# Fitting a nanobody to a thioredoxin's helix and loops

A surface rich in small side chains poses an awkward chemical problem: there is little to grip, and any polar group a binder covers must give up its water. Our site, on a thioredoxin family protein from Bacillaceae, is a short helix flanked by loops, with valines, alanines and glycines set among polar and charged residues. The binder is a nanobody, whose variable loops are CDR1, CDR2 and CDR3.

Target: MSKSILKFSRVGCNPCKVMSNFLQDKGVDYKELDVEEDAQLAVQYGIGGVPTLLLVDENNDVLDRVVGFNPSDIEELISKQ

Starting nanobody: DVQLVESGGGLVQPGGSLRLSCAASESKVPFLTVAWYRQGPGEQRELVAVIFNDDGTIYADSVKGRFTISRDNAKNMVYLLMSNLRPEDTAVYYCNRGANNPWGQGTQVTVSS

Predicted structure:
């Protein structure tokens, strides 16, 4: 079954841009979510700050979570996709 | 996994103010995103305000400029300061952390002239 990568961001967040560049350089498909625009989802997933990267299954259950820009943790999350 | 308890509701006149409190049962709980919701008579529960772990805040359009969410980490408390209250703000107010935390009993706010 397919897994999806969600990225929670906020306008004006420089670490969010760094994470996006990192993901794009690796050719990773992800869905960008804005905590202001998608606030109910941010609360549902327990998003504590930005950026936050989630790996979710087809039922939207969280399989892995990376808070902040941490290349090693991000690569580990991607490897589980 | 953290029980949240709402308090501070009551009866106020239009234009009045109230401060709601959201207490966590455990004093050492890591700070997480906390949201206030409300449910008016015959309505679905709606999101009112969010405070994120990084202190970013979000408000529903209907309460922007009138409500302020804040937190006191030393007391492990989250507050909702409601000002310039209107009859349409009448509701049971709930705080919740998300992530499958159960809903508390809520605290009733009634705005009536």
């Amino acid at each position: 079954m397919s897994k999806s990568i969600l990225k929670f961001s906020r306008v004006g967040c420089n670490p969010c841009k760094v994470m996006s560049n990192f993901l794009q350089d690796k050719g990773v498909d992800y869905k960008e979510l804005d905590v202001e625009e998608d606030a109910q989802l941010a609360v549902q997933y327990g998003i504590g700050g930005v950026p936050t990267l989630l790996l979710v299954d087809e039922n939207n259950d969280v399989l892995d979570r990376v808070v902040g820009f941490n290349p090693s943790d991000i690569e580990e999350l991607i490897s589980k996709q | 996994d953290v029980q949240l308890v709402e308090s501070g509701g009551g009866l106020v006149q239009p234009g009045g103010s109230l401060r709601l409190s959201c207490a966590a049962s455990e004093s050492k709980v890591p700070f997480l995103t906390v949201a206030w919701y409300r449910q008016g008579p015959g309505e679905q529960r709606e999101l009112v305000a969010v405070i994120f772990n990084d202190d970013g805040t979000i408000y529903a359009d209907s309460v922007k400029g009138r409500f302020t969410i804040s937190r006191d980490n030393a007391k492990n408390m989250v507050y909702l300061l409601m000002s310039n209250l209107r009859p349409e703000d009448t509701a049971v107010y709930y705080c919740n952390r998300g992530a499958n935390n159960p809903w508390g009993q809520g605290t009733q706010v009634t705005v009536s002239s």

All structures and binding outcomes here are computational estimates, and none has been measured. Numbering runs sequentially along each chain, without an antibody scheme. A script picks mutations to the nanobody, and each round is compared with the parent, the best design so far.

## The nanobody's binding face

Round 1 tries V50E in CDR2 and G98R in CDR3. The starting design has no reliable pose, so neither old residue has known contacts. Predicted binding gets worse. The variant's placement is also uncertain, leaving no way to trace what the new charges do.

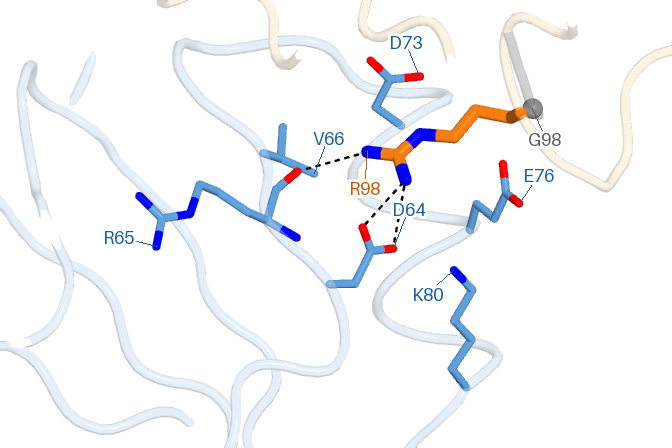
G98R, with the old binder laid onto the new pose near target D64, R65 and E76, shows the old side chain in gray, the new in orange and target residues in blue. Dashes in these pictures mark polar contacts in a single prediction; the text goes by what most predictions agree on, which may be fewer bonds.

Round 2 enlarges two alanines, again without known partners, through A35W in CDR1 and A99L in CDR3. The modelled complex appears less stable than the parent's. Extra hydrophobic bulk helps only if it has somewhere to fit, and no convincing fit emerges.

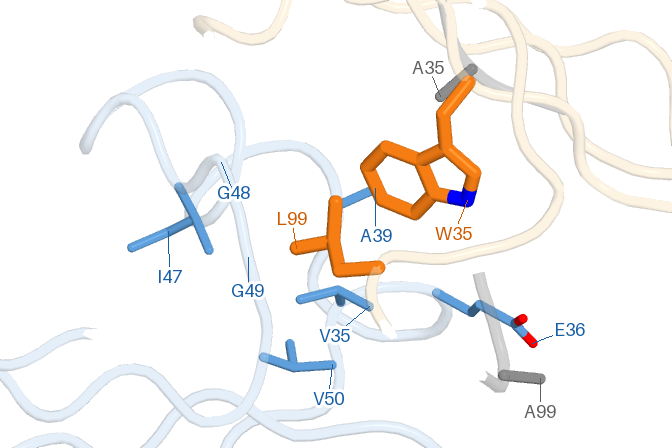
A35W/A99L with target V35, A39 and I47, the old binder laid onto the new pose.

Round 3 swaps two CDR2 residues of the still unplaced parent, F52L/I58L. In predicted binding, the advantage goes to the parent. The pose remains unresolved, so contacts offer no explanation.

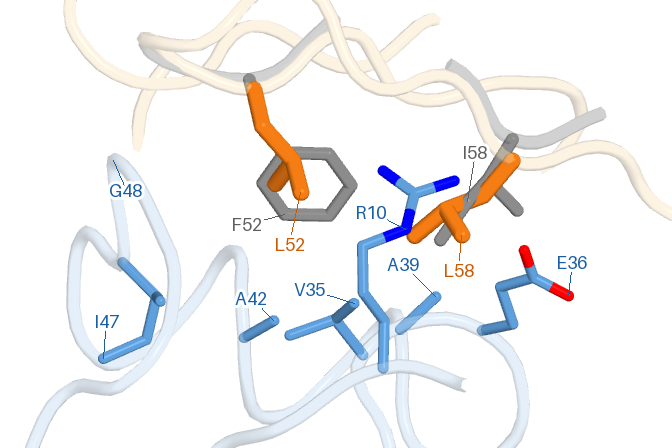
F52L/I58L near target V35, E36, A39 and A42.

Round 4 revisits the same positions with F52Y/I58V, which seems to enhance predicted affinity greatly. A well-defined pose appears. Y52 rests against target V35 and A42 and hydrogen-bonds to the V35 backbone, while V58 lies against target E36 and A39. Tyrosine plausibly suits this spot by pairing a nonpolar ring with a hydroxyl, though the valine may share the credit. This variant becomes the parent.

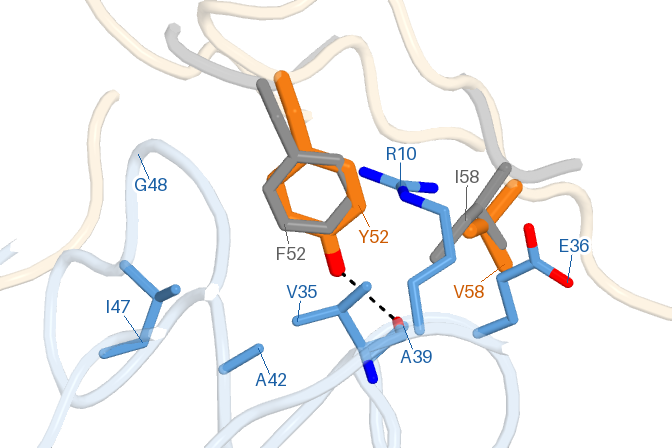
F52Y/I58V beside target V35, E36, A39 and A42.

## Around the target's helix

Round 5 makes V50F/G98W. In the parent, the nanobody's V50 sits against target V43, which G98 only grazes. Predicted binding gets much worse, and the pose is no longer trustworthy. Two large rings probably demand more room than the helix leaves.

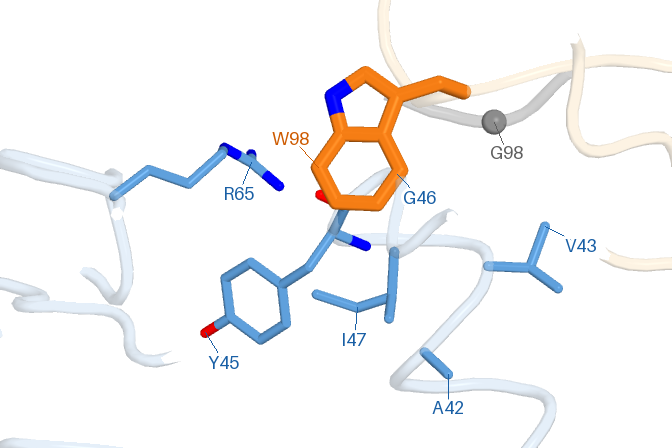
G98W near target V43, Y45 and G46, the variant laid onto the parent's pose.

Round 6, Y52F/G98R, removes the hydroxyl bonded to target V35 and replaces the glycine near target V43. The modelled complex appears far less stable. F52 keeps the packing but cannot make the hydrogen bond, and R98 merely brushes target V43 and G46. The nanobody's A99 also trades its backbone hydrogen bond with target Q44 for simple packing. Either lost bond could matter.

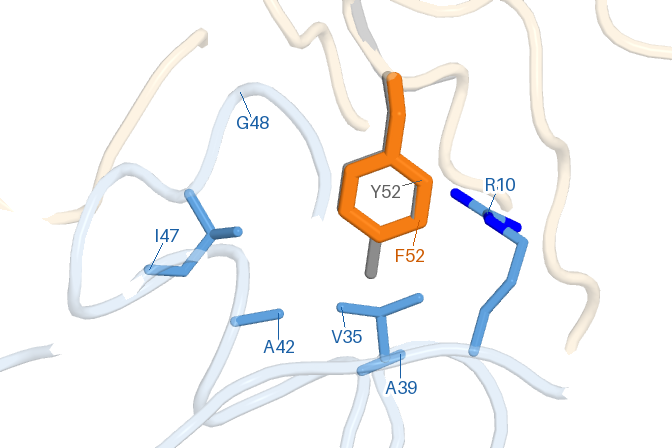
Y52F with target V35, A39 and A42.

Round 7 tests R97H/G98A, two CDR3 residues in glancing contact with target V43. The parent wins the predicted comparison by a wide margin, and the variant cannot be placed with confidence. Such light contacts explain little, but glycine may allow a loop shape that other residues resist.

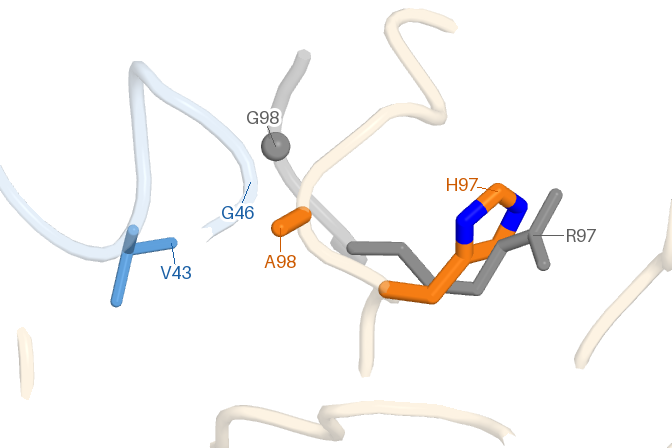
R97H/G98A near target V43 and G46.

## CDR1, CDR2 and the target's loops

Round 8 pairs T33S in CDR1 with G56A in CDR2. T33 hydrogen-bonds to the backbone of target I47, and G56 skims target R10. The pair seems to diminish predicted affinity. Yet S33 keeps the bond, A56 still skims R10, and Y52 gains packing on target G48. Contacts don't account for the loss, though threonine's methyl or glycine's flexibility may be missed.

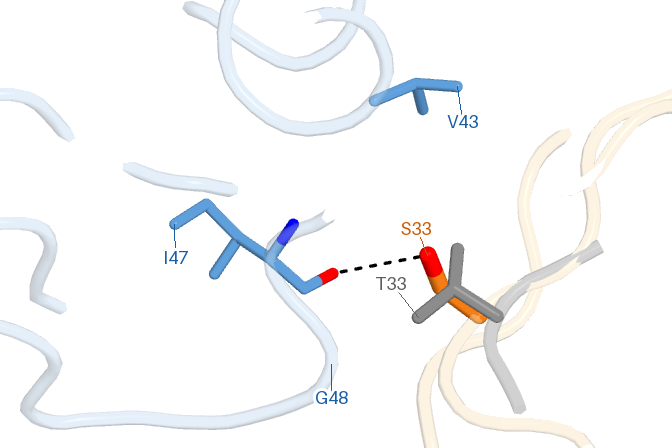
T33S beside target V43, I47 and G48.

Round 9 brings T33V/A99Y, changing the threonine bonded to target I47 and the alanine whose backbone bonds to target Q44. Predicted binding stays about where it was, so the parent is kept. V33 gives up the hydrogen bond but packs against target G46 and I47. Y99 retains its backbone bond and reaches target Y45, and Y52 again meets target G48. The added packing may offset the missing bond.

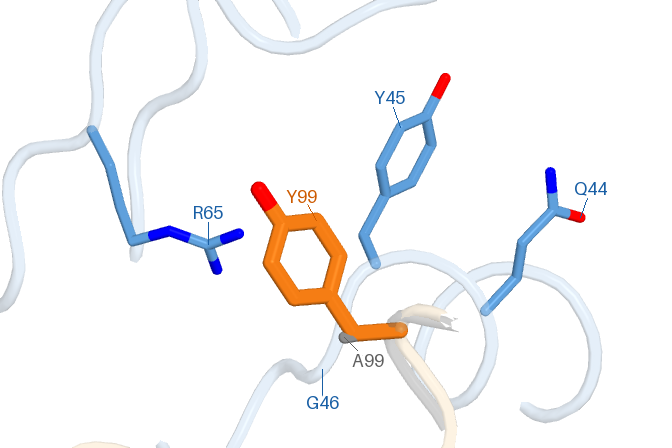
A99Y with target Q44, Y45 and G46.

Round 10 is V50Y/Y52L, altering the CDR2 residues that cover target V43, V35 and A42. The modelled complex appears much less stable, with no dependable pose. Tyrosine may crowd position 50, while leucine at 52 offers neither ring nor hydroxyl.

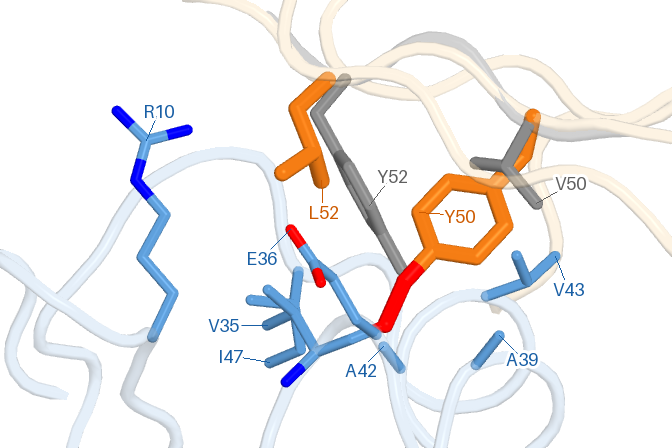
V50Y/Y52L near target V35, A42 and V43.

Round 11, G56N/G98Q, puts amides in place of the glycines that graze target R10 and V43. Predicted binding favors the parent. N56 extends toward target V35 and E36, and Q98 toward Q44 and G46, but only faintly, while A99 gains packing on Q44. Neither amide finds a hydrogen bond, so they probably give little in return for the flexibility lost.

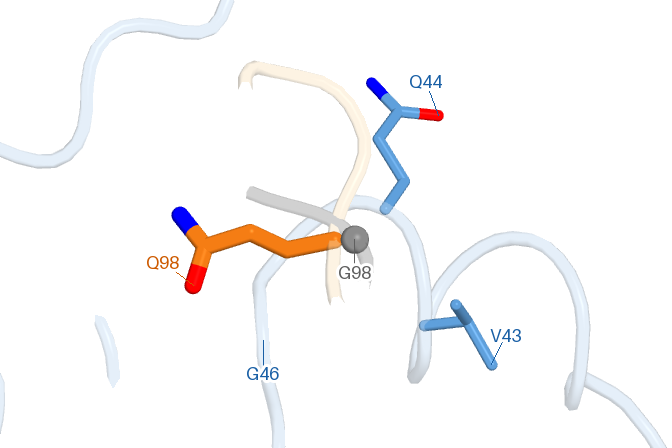
Close-up of G98Q by target V43, Q44 and G46.

Round 12 applies Y52G/N53Q. Y52 holds target V35 and A42, and N53 lies against target G48, sharing a backbone hydrogen bond with it. The pair seems to cut predicted affinity sharply, and the pose becomes uncertain. Removing the whole tyrosine side chain is the likelier cause, although the longer glutamine cannot be cleared.

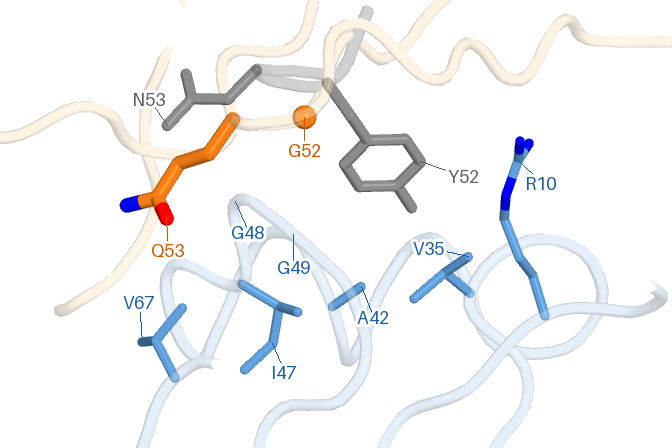
Y52G/N53Q with target V35, A42 and G48.

Round 13 turns to T33H/V50M, at the residues that meet target I47 and V43. Predicted binding gets far worse, again without a credible pose. Both replacements are bigger, which suggests tight space here. Even flexible methionine may be too long for position 50.

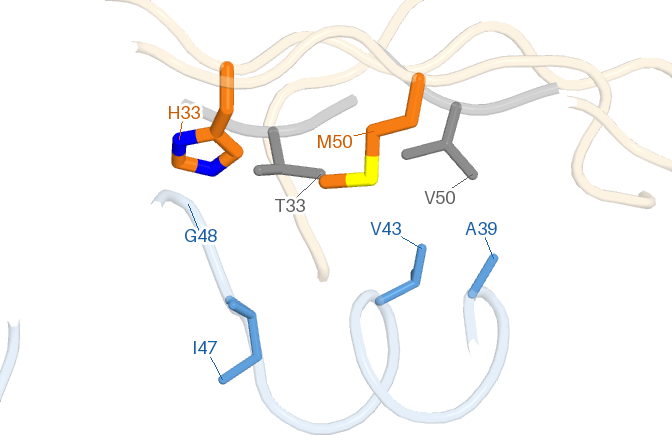
T33H/V50M near target V43, I47 and G48.

## The rim of the interface

Round 14 trims two side chains with L32G/N53A. L32, in CDR1, has no consistent target contact, while N53 meets target G48. The modelled complex appears more stable than the parent's. A53 keeps both the packing and the backbone bond, so the amide looks dispensable, and G32 stays clear of the target. The contacts don't explain the gain, which might come from a more comfortable loop shape. Both mutations carry forward.

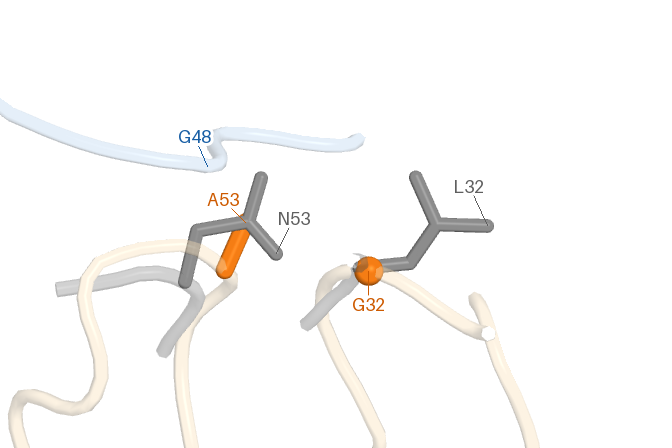
L32G/N53A with target G48.

Round 15 changes CDR3 with R97I/A99Q. R97 grazes target V43, and in this parent A99 only brushes target V43 and Q44. The predicted advantage goes to the variant. Q99 makes the backbone hydrogen bond to Q44 and lies along target Y45 and G46, while I97 remains marginal. Glutamine's reach may help seat the loop, and removing a charge near a valine could also contribute. This is the new parent.

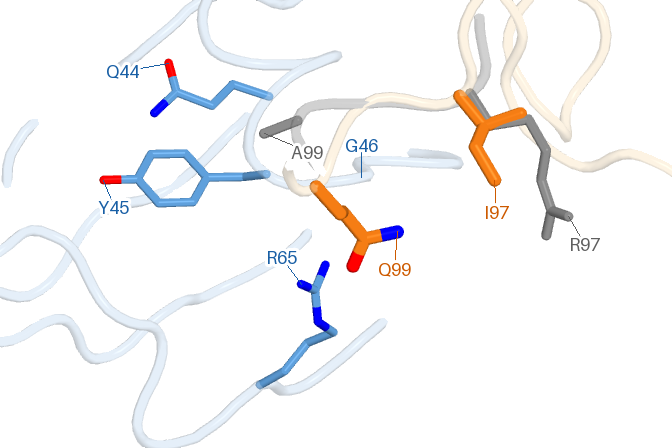
R97I/A99Q beside target Q44, Y45 and G46.

Round 16 alters CDR1 with F31E/T33A. F31 has no lasting target contact, and T33 bonds to the target's I47 backbone. The pair seems to diminish predicted affinity greatly. E31 finds no partner, and A33 bonds to I47 through its own backbone. Y52 gains packing on target G48, but the nanobody's D54 loses it on G49, hinting that the loops settle differently.

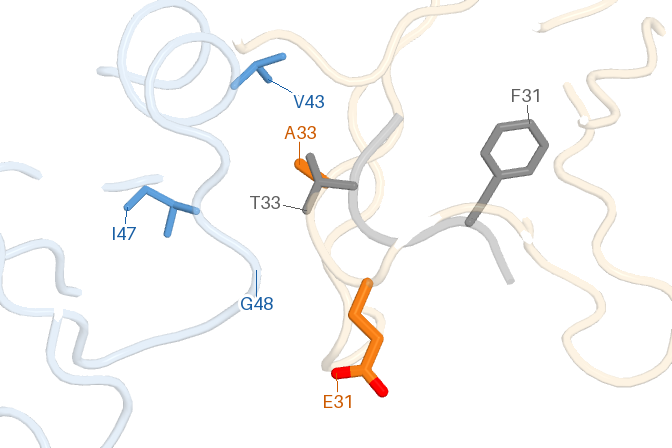
F31E/T33A near target V43, I47 and G48.

Round 17 combines T33A, again at the I47 contact, with N100D at a CDR3 position that stays off the target. Predicted binding gets worse. Here A33 packs on target V43 with no bond to I47, and D100 remains unengaged. Alanine may be too small to compensate as valine perhaps did, though the new charge could also cost something.

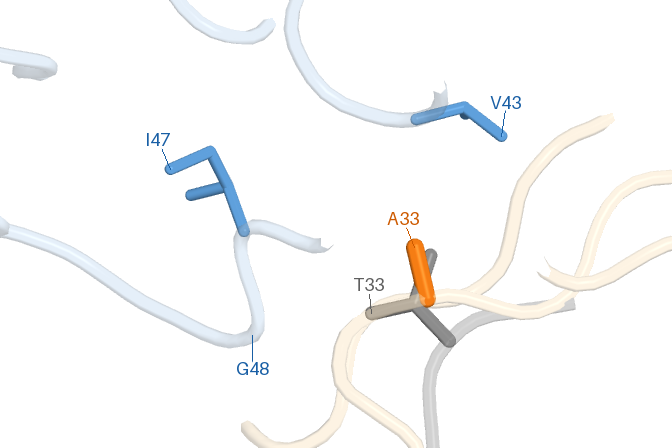
T33A with target V43, I47 and G48.

Round 18 joins F31E/N100D, neither at a position with regular target contact. The modelled complex appears less stable. The new residues make no steady contacts either, so the cause is unclear. Added negative charge may be unwelcome near an acidic target, or F31 may support its own loop.

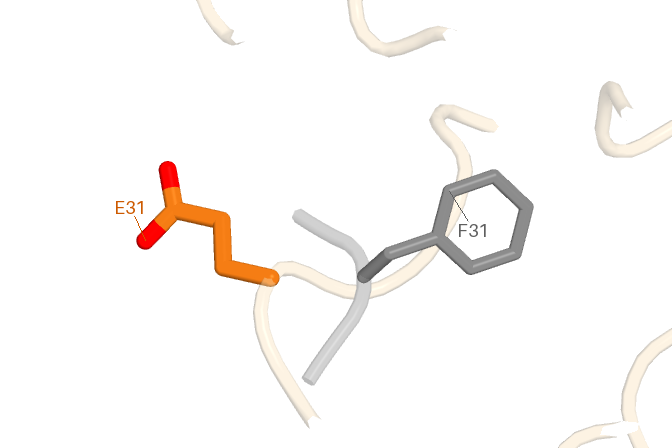
F31E, with no target residue close enough to be drawn.

## CDR2 and the target's arginine

Round 19 tries D54K/V58P. D54 forms a salt bridge with target R10, bonds backbone to backbone with G48 and packs on G49. V58 covers target E36 and A39. In predicted binding, the parent comes out ahead. K54 retains only the backbone bond, the nanobody's D55 takes over the salt bridge, and P58 loses A39. Lysine beside arginine and thinner packing on the helix are both plausible costs.

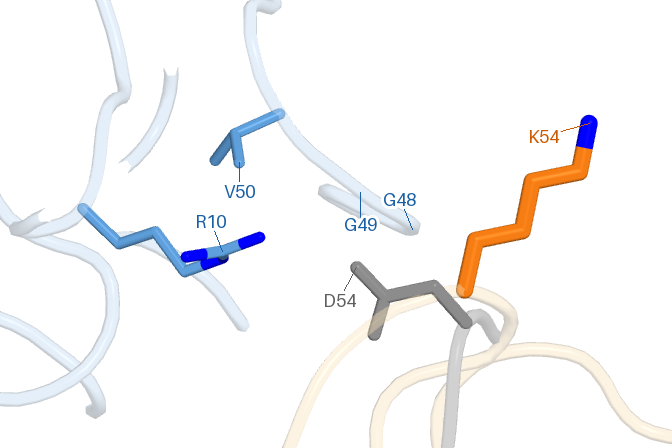
D54K near target R10, G48 and G49.

## What this target wants

The best design is the round 15 variant, carrying L32G/F52Y/N53A/I58V/R97I/A99Q. It has a confidently modelled interface and is predicted to bind far better than the start.

Final nanobody: DVQLVESGGGLVQPGGSLRLSCAASESKVPFGTVAWYRQGPGEQRELVAVIYADDGTVYADSVKGRFTISRDNAKNMVYLLMSNLRPEDTAVYYCNIGQNNPWGQGTQVTVSS

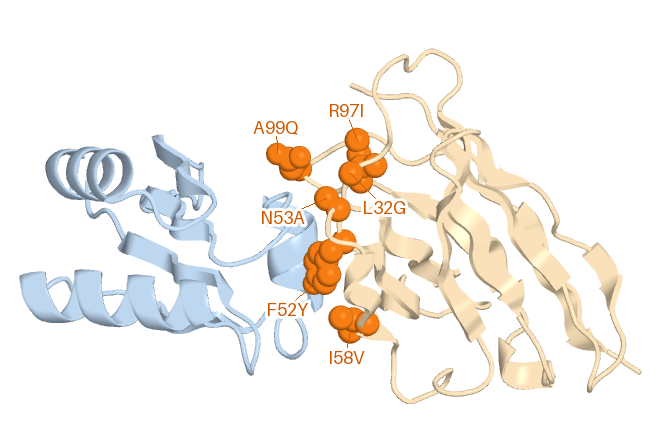
The final complex, with the target pale blue, the binder pale orange and side chains that differ from the start as orange spheres.

Because mutations came in pairs, individual preferences are inferences. The predictions favor compact nonpolar side chains against the target's helix: the nanobody's A35 and V50 on V43, its V58 on E36 and A39, and its framework L47 on A39 and Q40. At nanobody position 52 they favor tyrosine, which covers target V35 and A42 while bonding to the V35 backbone.

Elsewhere, the target offers mainly backbone. Nanobody T33 bonds to I47, although valine there was tolerated alongside A99Y. Nanobody A53 and D54 pair with the backbone of G48, where a small side chain suffices at 53 and an acid at 54 complements target R10. Position 99 suits a longer residue such as glutamine, bonding through its backbone to target Q44 and reaching Y45.

The predictions argue against bulk at nanobody positions 33 and 50, replacing Y52 or the glycines at 56 and 98, reversing the charge at 54, and adding unpartnered acids at 31 and 100. Overall, they favor a close fit of modest side chains, held by hydrogen bonds to the target's backbone.